Fitting a minibinder to a helical face of a VWA domain

The site on this target, a VWA domain-containing protein from Micrococcales, posed a mixed chemical problem. Its helices displayed alanines and other nonpolar residues among charged side chains of both signs, so a binder had to cover a greasy surface while living beside acids and bases.

The target sequence, possibly one domain of the protein, was: MSKTRTDIVMLLDRSGSMASIADDMAGGFNAFIDEQRRSDPDGTVSLYQFDDKFTEVYVEKPLPEVGPLVLVPRGTTALLDSIGRSIAETRARIQAKPAAERPDTVVFGIITDGHENASREVTHAAARALIERQEEKDGWTFLYLGANQDAIEVGAGLGIARERSMTYAPDRVGDAMVAMSDSVHALRTARAQGMDIDAARGAATYSEAHREAAMSESPRRRGKGGKPANPR

The starting minibinder, 88 residues long, was: MSERRRRRLRRRRRRLSEAIEFLEKLFSRDDSDDSEFFKEFFSEVAKHASSLDDSNLENFTDKAFDALFKFLRKYFARERDERRRRRR

In silico complex, binder last:
């Protein structure tokens, strides 16, 4: 009987703009970890946080041992350098293992609320090439959450499928994290059922319901009058 | 060969070229003996990338990404060592 193991890698933006949603992000992240712990107690998770600097908060930590998120926003956003660095470290860690000890499923979640503005080394083309290579060659699955309306376009520019990229409204971070949790669950379930990674990755999509829940809705519907005449 | 396979091969060639271009930029800033060897190697690969058959394309692409991963880890380790020295 084959044993499936999921290795989750989270790259979480902690730049200054995250300050307005830090508590909601911590709550959503903790709920995400709780769900993964419940669903896959043998799984592991790595957390990297970045602004213009990069921190390995924990690496390959067993899910039962993960404590509450500490998120202290500051600085700018070196997204591309952080992608390159976290991929390189993750690949090196997995390759150092005997083949029988490597995870069956690797999920790489990228969560940011801004655009790249501080990377010094990794270009956009390089980050895209790294992501696409790891999906094609090593079977990793990348998920992307961004707070800006162009998050799907940003994710696609990095080589992450539109179906696995989603925009979230700042007041809907919790719903965005539920969506990511559901995508990881769908991927894990498909892999446990024996689907190859290409087919299983198709299950790890954000649904229309996820996208609706992650968007703060009322403003566009209330704006049909044309102008924000009165202050709110 | 299916149309899907042809599209995949074109995408892989593009990725190899992009990886080589990026490595050349990184190597221009690295003074180590390793960088000169990799500059020569990837210059030769770039000259012949469009003529590579599928087996050689996969082999050179793997070597290019292995070099890229090695260089990225070396670069970021150097940055970490500089921070550690300043904090002493």
């Amino acid at each position: 009987m084959s044993k499936t193991r999921t290795d989750i890698v989270m790259l979480l933006d902690r730049s200054g703009s995250m300050a307005s949603i830090a508590d909601d992000m911590a709550g959503g992240f903790n709920a995400f970890i709780d769900e993964q712990r419940r669903s896959d107690p043998d799984g592991t998770v790595s957390l990297y946080q970045f602004d213009d600097k990069f921190t390995e908060v924990y690496v390959e930590k067993p899910l039962p041992e993960v404590g509450p998120l500490v998120l202290v926003p500051r600085g700018t956003t070196a997204l591309l350098d952080s992608i390159g660095r976290s991929i390189a470290e993750t690949r090196a860690r997995i390759q150092a293992k005997p083949a029988a000890e490597r995870p069956d499923t690797v999920v790489f979640g990228i969560i940011t609320d801004g655009h790249e503005n501080a990377s010094r080394e990794v270009t956009h083309a390089a980050a895209r090439a790294l992501i696409e290579r790891q999906e094609e060659k090593d079977g990793w699955t990348f998920l992307y959450l961004g707070a800006n309306q162009d998050a799907i376009e940003v994710g696609a520019g990095l080589g992450i499928a539109r179906e696995r990229s989603m925009t979230y409204a700042p007041d809907r971070v919790g719903d965005a994290m539920v969506a990511m949790s559901d995508s990881v669950h769908a991927l894990r379930t498909a892999r446990a059922q024996g689907m190859d990674i290409d087919a299983a990755r198709g299950a790890a999509t954000y649904s229309e319901a996820h996208r609706e829940a992650a968007m703060s809705e009322s403003p566009r519907r209330r704006g049909k009058g044309g102008k924000p005449a009165n202050p709110r | 060969m299916s149309e899907r396979r042809r599209r995949r091969l074109r995408r892989r060639r593009r990725r190899l070229s992009e990886a080589i271009e990026f490595l050349e930029k990184l190597f221009s800033r690295d003074d180590s003996d390793d960088s000169e060897f990799f500059k020569e190697f990837f210059s030769e690969v770039a000259k012949h990338a469009s003529s590579l058959d599928d087996s050689n394309l996969e082999n050179f692409t793997d070597k290019a990404f292995d070099a890229l991963f090695k260089f990225l880890r070396k670069y970021f380790a150097r940055e970490r060592d500089e921070r550690r020295r300043r904090r002493r």

Nothing was measured at the bench; all structures and effects on binding were a model's predictions.

The binder met the target with its first and third helices. Its Phe65, Leu68 and Phe69 gathered around target Leu130, while Phe22 and Phe76 covered neighbouring surface and several charged residues formed salt bridges. Each variant was made from, and compared with, the working design, meaning the best so far.

The first variant had tyrosine in place of Arg12 and tryptophan in place of Phe76. The predicted verdict was neutral. Position 12 only grazed the target with either side chain. Phe76, on the third helix, had rested against target Asp81 and Arg85, whereas the larger indole lay against Gly84, Arg85 and Val122. One patch of packing had apparently been traded for another, and neither change was kept.

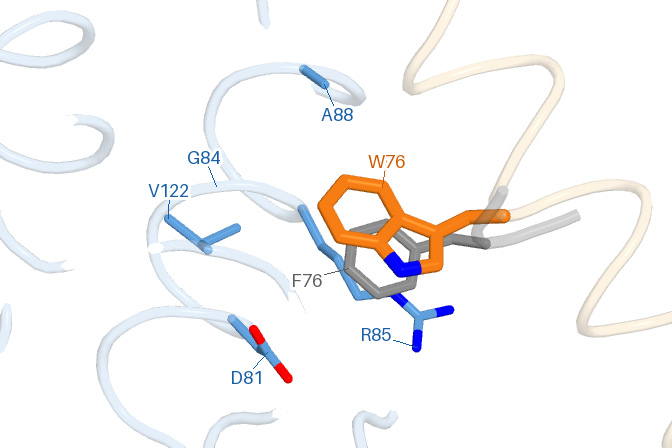
Tryptophan (orange) in place of binder Phe76 (gray), with target residues including Asp81, Arg85 and Val122 in blue. Here and below, any dashes link polar atoms that lie close in one sampled model; only those that persist from model to model count as bonds in the text.

With glutamate in place of Phe76, the binder was predicted to fall far short of the working design. The model could no longer place it reliably on the target. Although an acid might have paired with target Arg85, it also faced Asp81 and lacked the ring's broad packing surface, which probably cost more. Phe76 stayed.

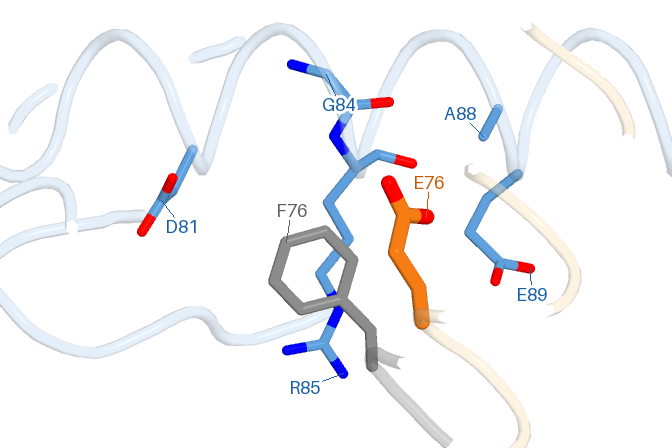
Glutamate in place of binder Phe76, laid onto the earlier pose beside target Asp81, Arg85 and Glu89.

A binder with alanine in place of Arg29 and glutamate in place of Phe65 was expected to bind far less avidly, and was set aside. Arg29 had formed a salt bridge with target Glu121, and Phe65 had covered target Ala129, Leu130 and Arg133. No dependable complex emerged. Burying a carboxylate against nonpolar residues is costly because it must shed water, but the lost bridge may also have contributed.

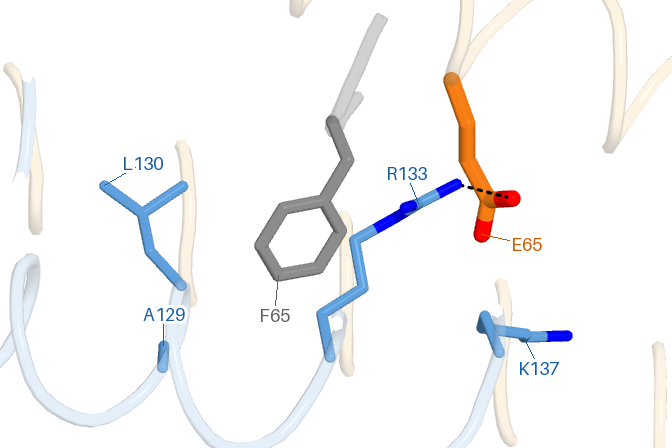
Glutamate in place of binder Phe65, near target Ala129, Leu130 and Arg133.

By the model's reckoning, methionine in place of Asp62 made a far weaker binder, with no well-defined binding position. From the third helix, Asp62 had bridged to both Arg133 and Lys137 of the target. A neutral thioether could complement neither cation, so this single change suggested that the charge mattered. The aspartate was retained.

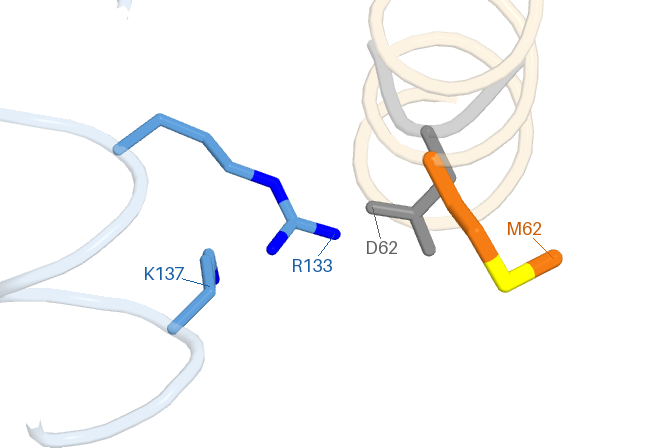
Methionine in place of binder Asp62, beside target Arg133 and Lys137.

With arginine in place of Leu26 and glutamine in place of Leu68, predicted affinity was greatly diminished, and both leucines stayed. Leu26 had made no lasting contact with the target, while Leu68 had leaned on target Leu130. The variant's placement was uncertain. A polar amide may have suited that nonpolar spot poorly, or the arginine may have disturbed the binder's own fold.

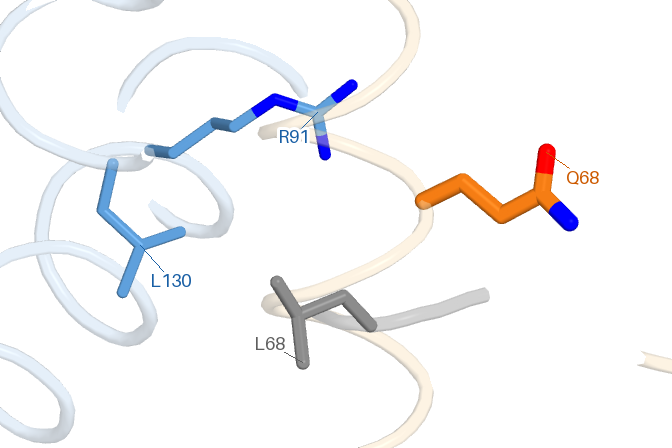
Glutamine in place of binder Leu68, superimposed on the earlier pose near target Arg91 and Leu130.

Tyrosine in place of Arg12, now with isoleucine in place of Leu72, drew a computed verdict of no clear difference. Position 12 again merely brushed target Glu136. Leu72 had lightly touched several target residues, and its branched isomer settled against Ala88. Some extra packing appeared elsewhere without evident benefit, so the starting sequence remained the working design.

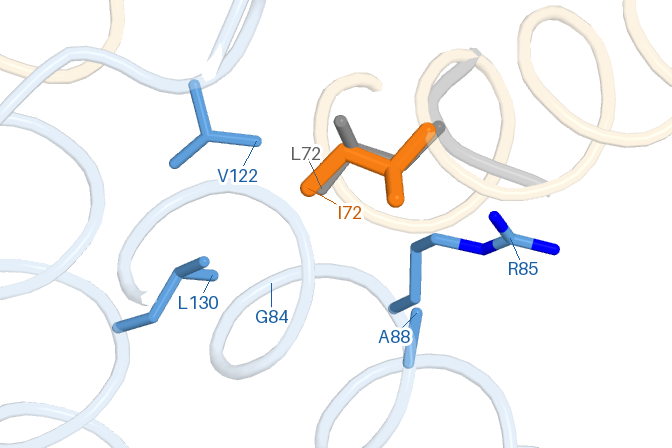
Isoleucine in place of binder Leu72, among target Gly84, Ala88, Val122 and Leu130.

When glutamate in place of Arg10 and glutamine in place of Phe69 were assessed, the modelled binder badly underperformed the working design and was dropped. Arg10 had no regular partner on the target, but Phe69 had nestled among target Ile87, Ala88, Arg91, Leu130 and Gln134. Losing that ring seemed the likelier reason that no convincing complex formed, though neither change was tried alone.

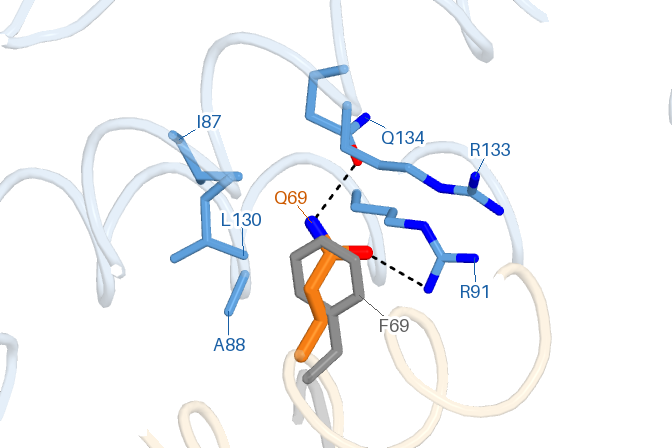
Glutamine in place of binder Phe69, with target Ile87, Ala88, Arg91 and Leu130.

The variant with tyrosine in place of Leu68 and serine in place of Phe76 was expected to bind much less avidly, and was not kept. Its docking was unresolved, leaving only the old contacts as a guide. Tyrosine may have crowded target Leu130, while serine was probably too small to replace a ring lying across target Asp81 and Arg85.

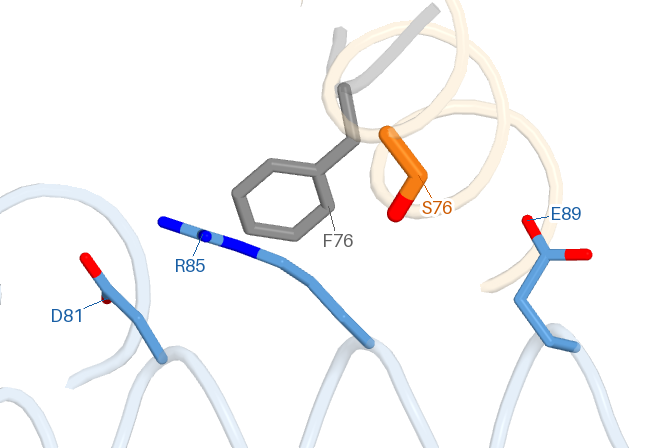
Serine in place of binder Phe76, near target Asp81, Arg85 and Glu89.

The model judged that glutamate in place of Asp66 and aspartate in place of Arg80 made a stronger binder. Both lay on the third helix. Glu66, longer by a methylene, preserved the salt bridge to target Arg91. Arg80 had held a positive charge close to target Arg85, and Asp80 formed a salt bridge there instead. Turning repulsion into attraction was a plausible explanation, although the two contributions could not be separated. Both changes entered the working design.

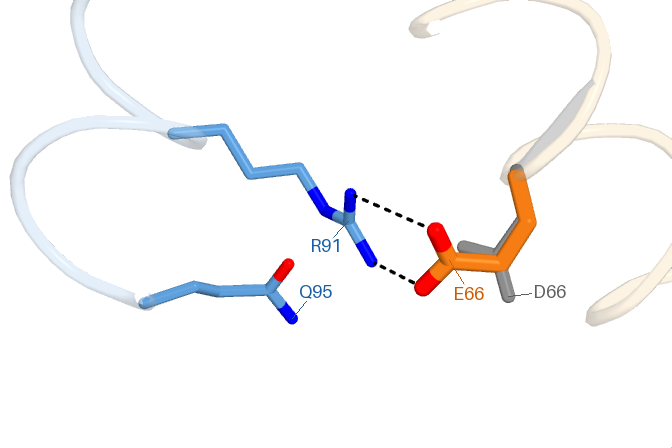
Glutamate in place of binder Asp66, beside target Arg91 and Gln95.

With tyrosine in place of Glu66 and lysine in place of Tyr75, computed affinity fell steeply, and the pair was discarded. The changes removed the acid paired with target Arg91 and the ring resting on target Glu121. Lysine could in principle have paired with that glutamate, but there was no trustworthy structure to show it.

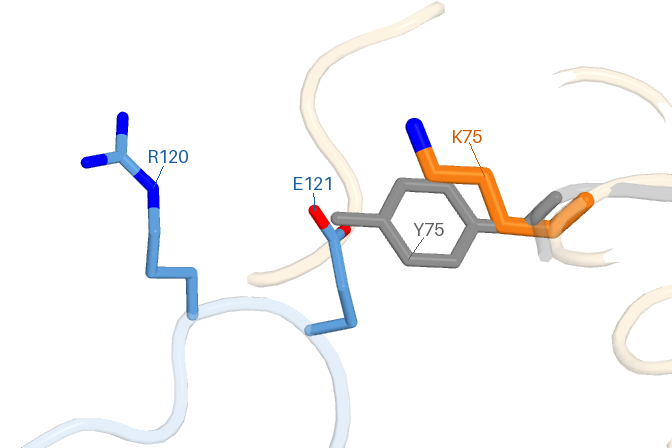
Lysine in place of binder Tyr75, near target Arg120 and Glu121.

Phenylalanine in place of Glu66 was evaluated alone, and the predicted verdict was a heavy loss. The binder had no settled position on the target. A nonpolar ring apparently could not stand in for the salt bridge to target Arg91, which either acid had supplied. Glu66 remained.

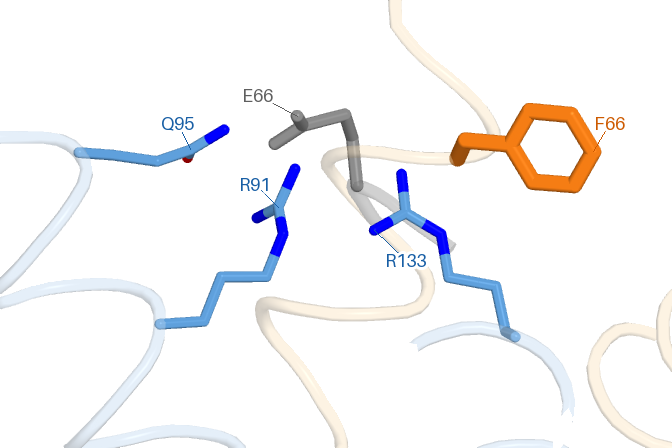
Phenylalanine in place of binder Glu66, laid onto the earlier pose with target Arg91, Gln95 and Arg133.

With leucine in place of Phe22, the binder was predicted to outperform the working design. This first-helix ring had touched target Glu121, Val122 and Ala126. Leucine kept the nonpolar partners and released Glu121, while binder Lys25 gained a hydrogen bond to the backbone of target Arg120. The smaller side chain may have let the helix seat more comfortably. Leu22 was carried forward.

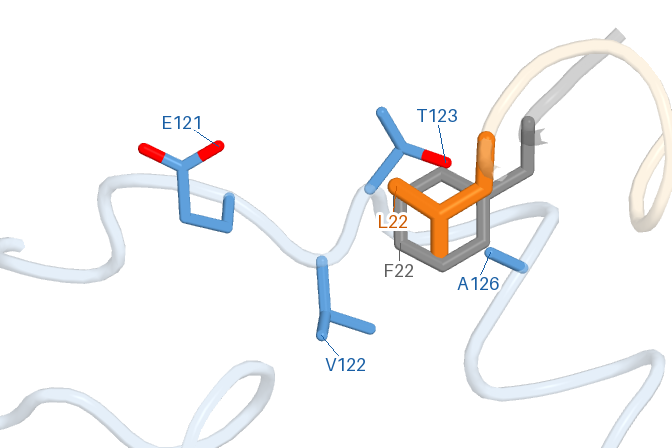
Leucine in place of binder Phe22, with target Glu121, Val122 and Ala126.

Tryptophan in place of Phe76, this time alone, was expected to make binding far less avid and was rejected. Phe76 by now reached target Val122 as well as Asp81 and Arg85, but the indole missed Val122. On the first helix, binder Arg12 and Arg14 also lost their bridges to target Glu136 and Glu132, perhaps because the bulkier ring shifted the binder. The same change had been tolerated alongside Tyr12 in the starting design, so its effect seemed to depend on the surrounding sequence.

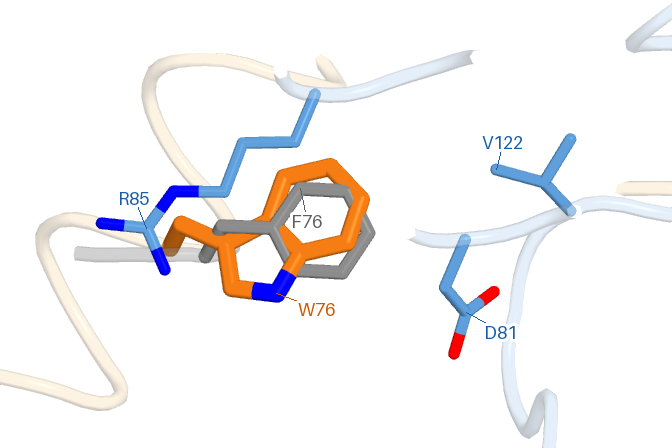
Tryptophan in place of binder Phe76, beside target Asp81, Arg85 and Val122.

By the model's estimate, phenylalanine in place of Glu18 and histidine in place of Arg73 gave a much weaker binder, and neither was adopted. Glu18 had lain against target Ala125. Arg73 had stretched over target Ala88 and Ala92 and paired with Glu89, a double role that a short, mostly neutral histidine would struggle to fill. Without a reliable complex or separate tests, either change could have been responsible.

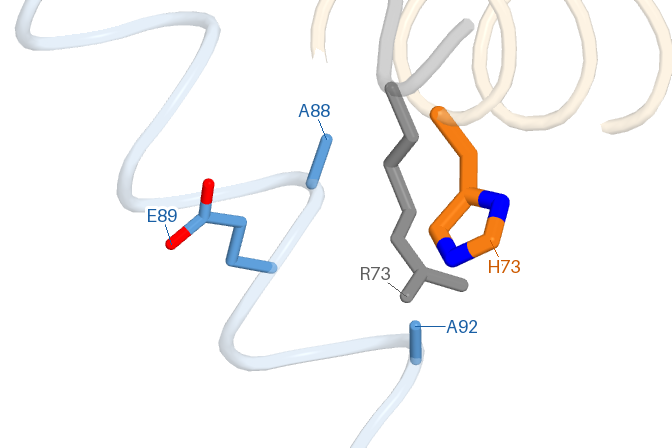
Histidine in place of binder Arg73, near target Ala88, Glu89 and Ala92.

For tryptophan in place of Leu22 with alanine in place of Arg29, predicted affinity was sharply reduced, leaving the working design unchanged. Tryptophan touched target Ala126 but lost Val122, and alanine gave up the bridge to target Glu121. Binder Arg15 also stopped packing against target Ala129, Glu132 and Arg133. This fitted a preference for modest size at position 22, though the missing bridge was another candidate.

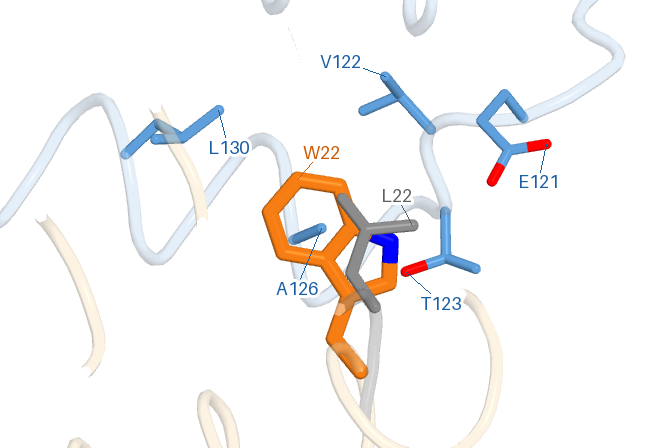
Tryptophan in place of binder Leu22, with target Glu121, Val122 and Ala126.

Aspartate in place of Glu18 and isoleucine in place of Glu66 together registered a large computed loss and were not retained. The binding geometry was left in doubt. The shorter acid may have lost touch with target Ala125, and isoleucine could not pair with target Arg91, echoing the other variants that lacked an acid at position 66.

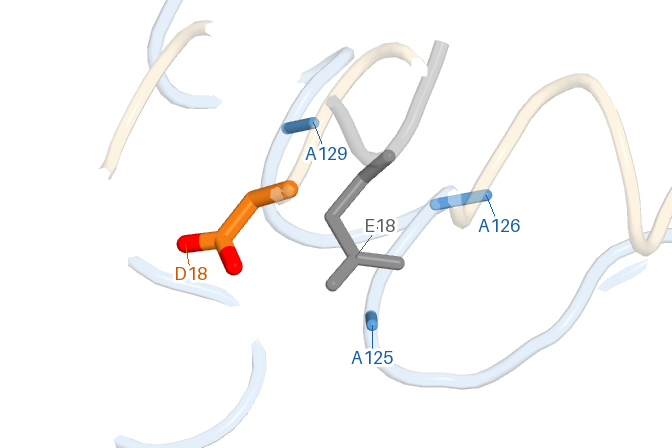
Aspartate in place of binder Glu18, overlaid on the earlier pose near target Ala125, Ala126 and Ala129.

With tyrosine in place of Arg15 and arginine in place of Glu79, the modelled binder outperformed the working design, and both changes were kept. Tyr15 preserved the packing against target Ala129, Glu132 and Arg133, trading bridges to Glu132 and Glu136 for a hydrogen bond to Glu136, which binder Arg11 now also engaged. Glu79 had paired with target Arg120. Arg79 paired with target Asp81 instead and lay against Arg120 despite their like charges. The ring, the new pairings or both may have outweighed that repulsion.

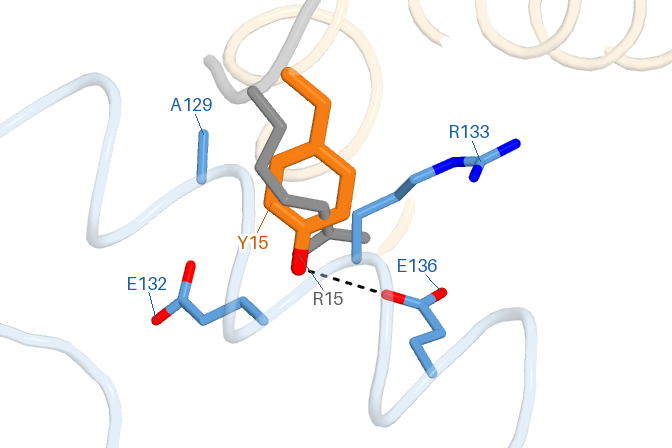
Tyrosine in place of binder Arg15, with target Ala129, Glu132, Arg133 and Glu136.

That variant was the best overall and was predicted to bind far better than the start. It carried Tyr15, Leu22, Glu66, Arg79 and Asp80, and its sequence was: MSERRRRRLRRRRRYLSEAIELLEKLFSRDDSDDSEFFKEFFSEVAKHASSLDDSNLENFTDKAFEALFKFLRKYFARRDDERRRRRR

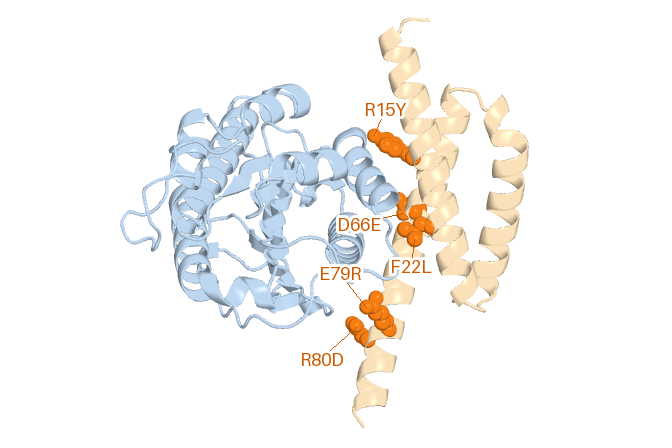
The whole final complex, with the target pale blue, the binder pale orange and side chains that differ from the start as orange spheres.

Taken together, the predictions favored a nonpolar centre surrounded by matched charges. Binder Phe65, Leu68 and Phe69 covered the surface around target Leu130, and every variant that made one of them polar fared poorly, although each carried a second change. Phenylalanine was the most dependable choice at binder position 76, while leucine suited position 22 better than phenylalanine did.

Around that centre, the model preferred acids at binder position 62, facing target Arg133 and Lys137, and at 66, facing target Arg91. On the weaker evidence of paired changes, it also favored aspartate at 80 opposite target Arg85, arginines at 29, 73 and 79 opposite target acids, and tyrosines at 15 and 75. The changes to avoid, by these predictions, were polar groups in the nonpolar centre, small or acidic residues at 76, the extra bulk of tryptophan at 76 and possibly 22, and hydrophobic replacements for the acids at 62 and 66.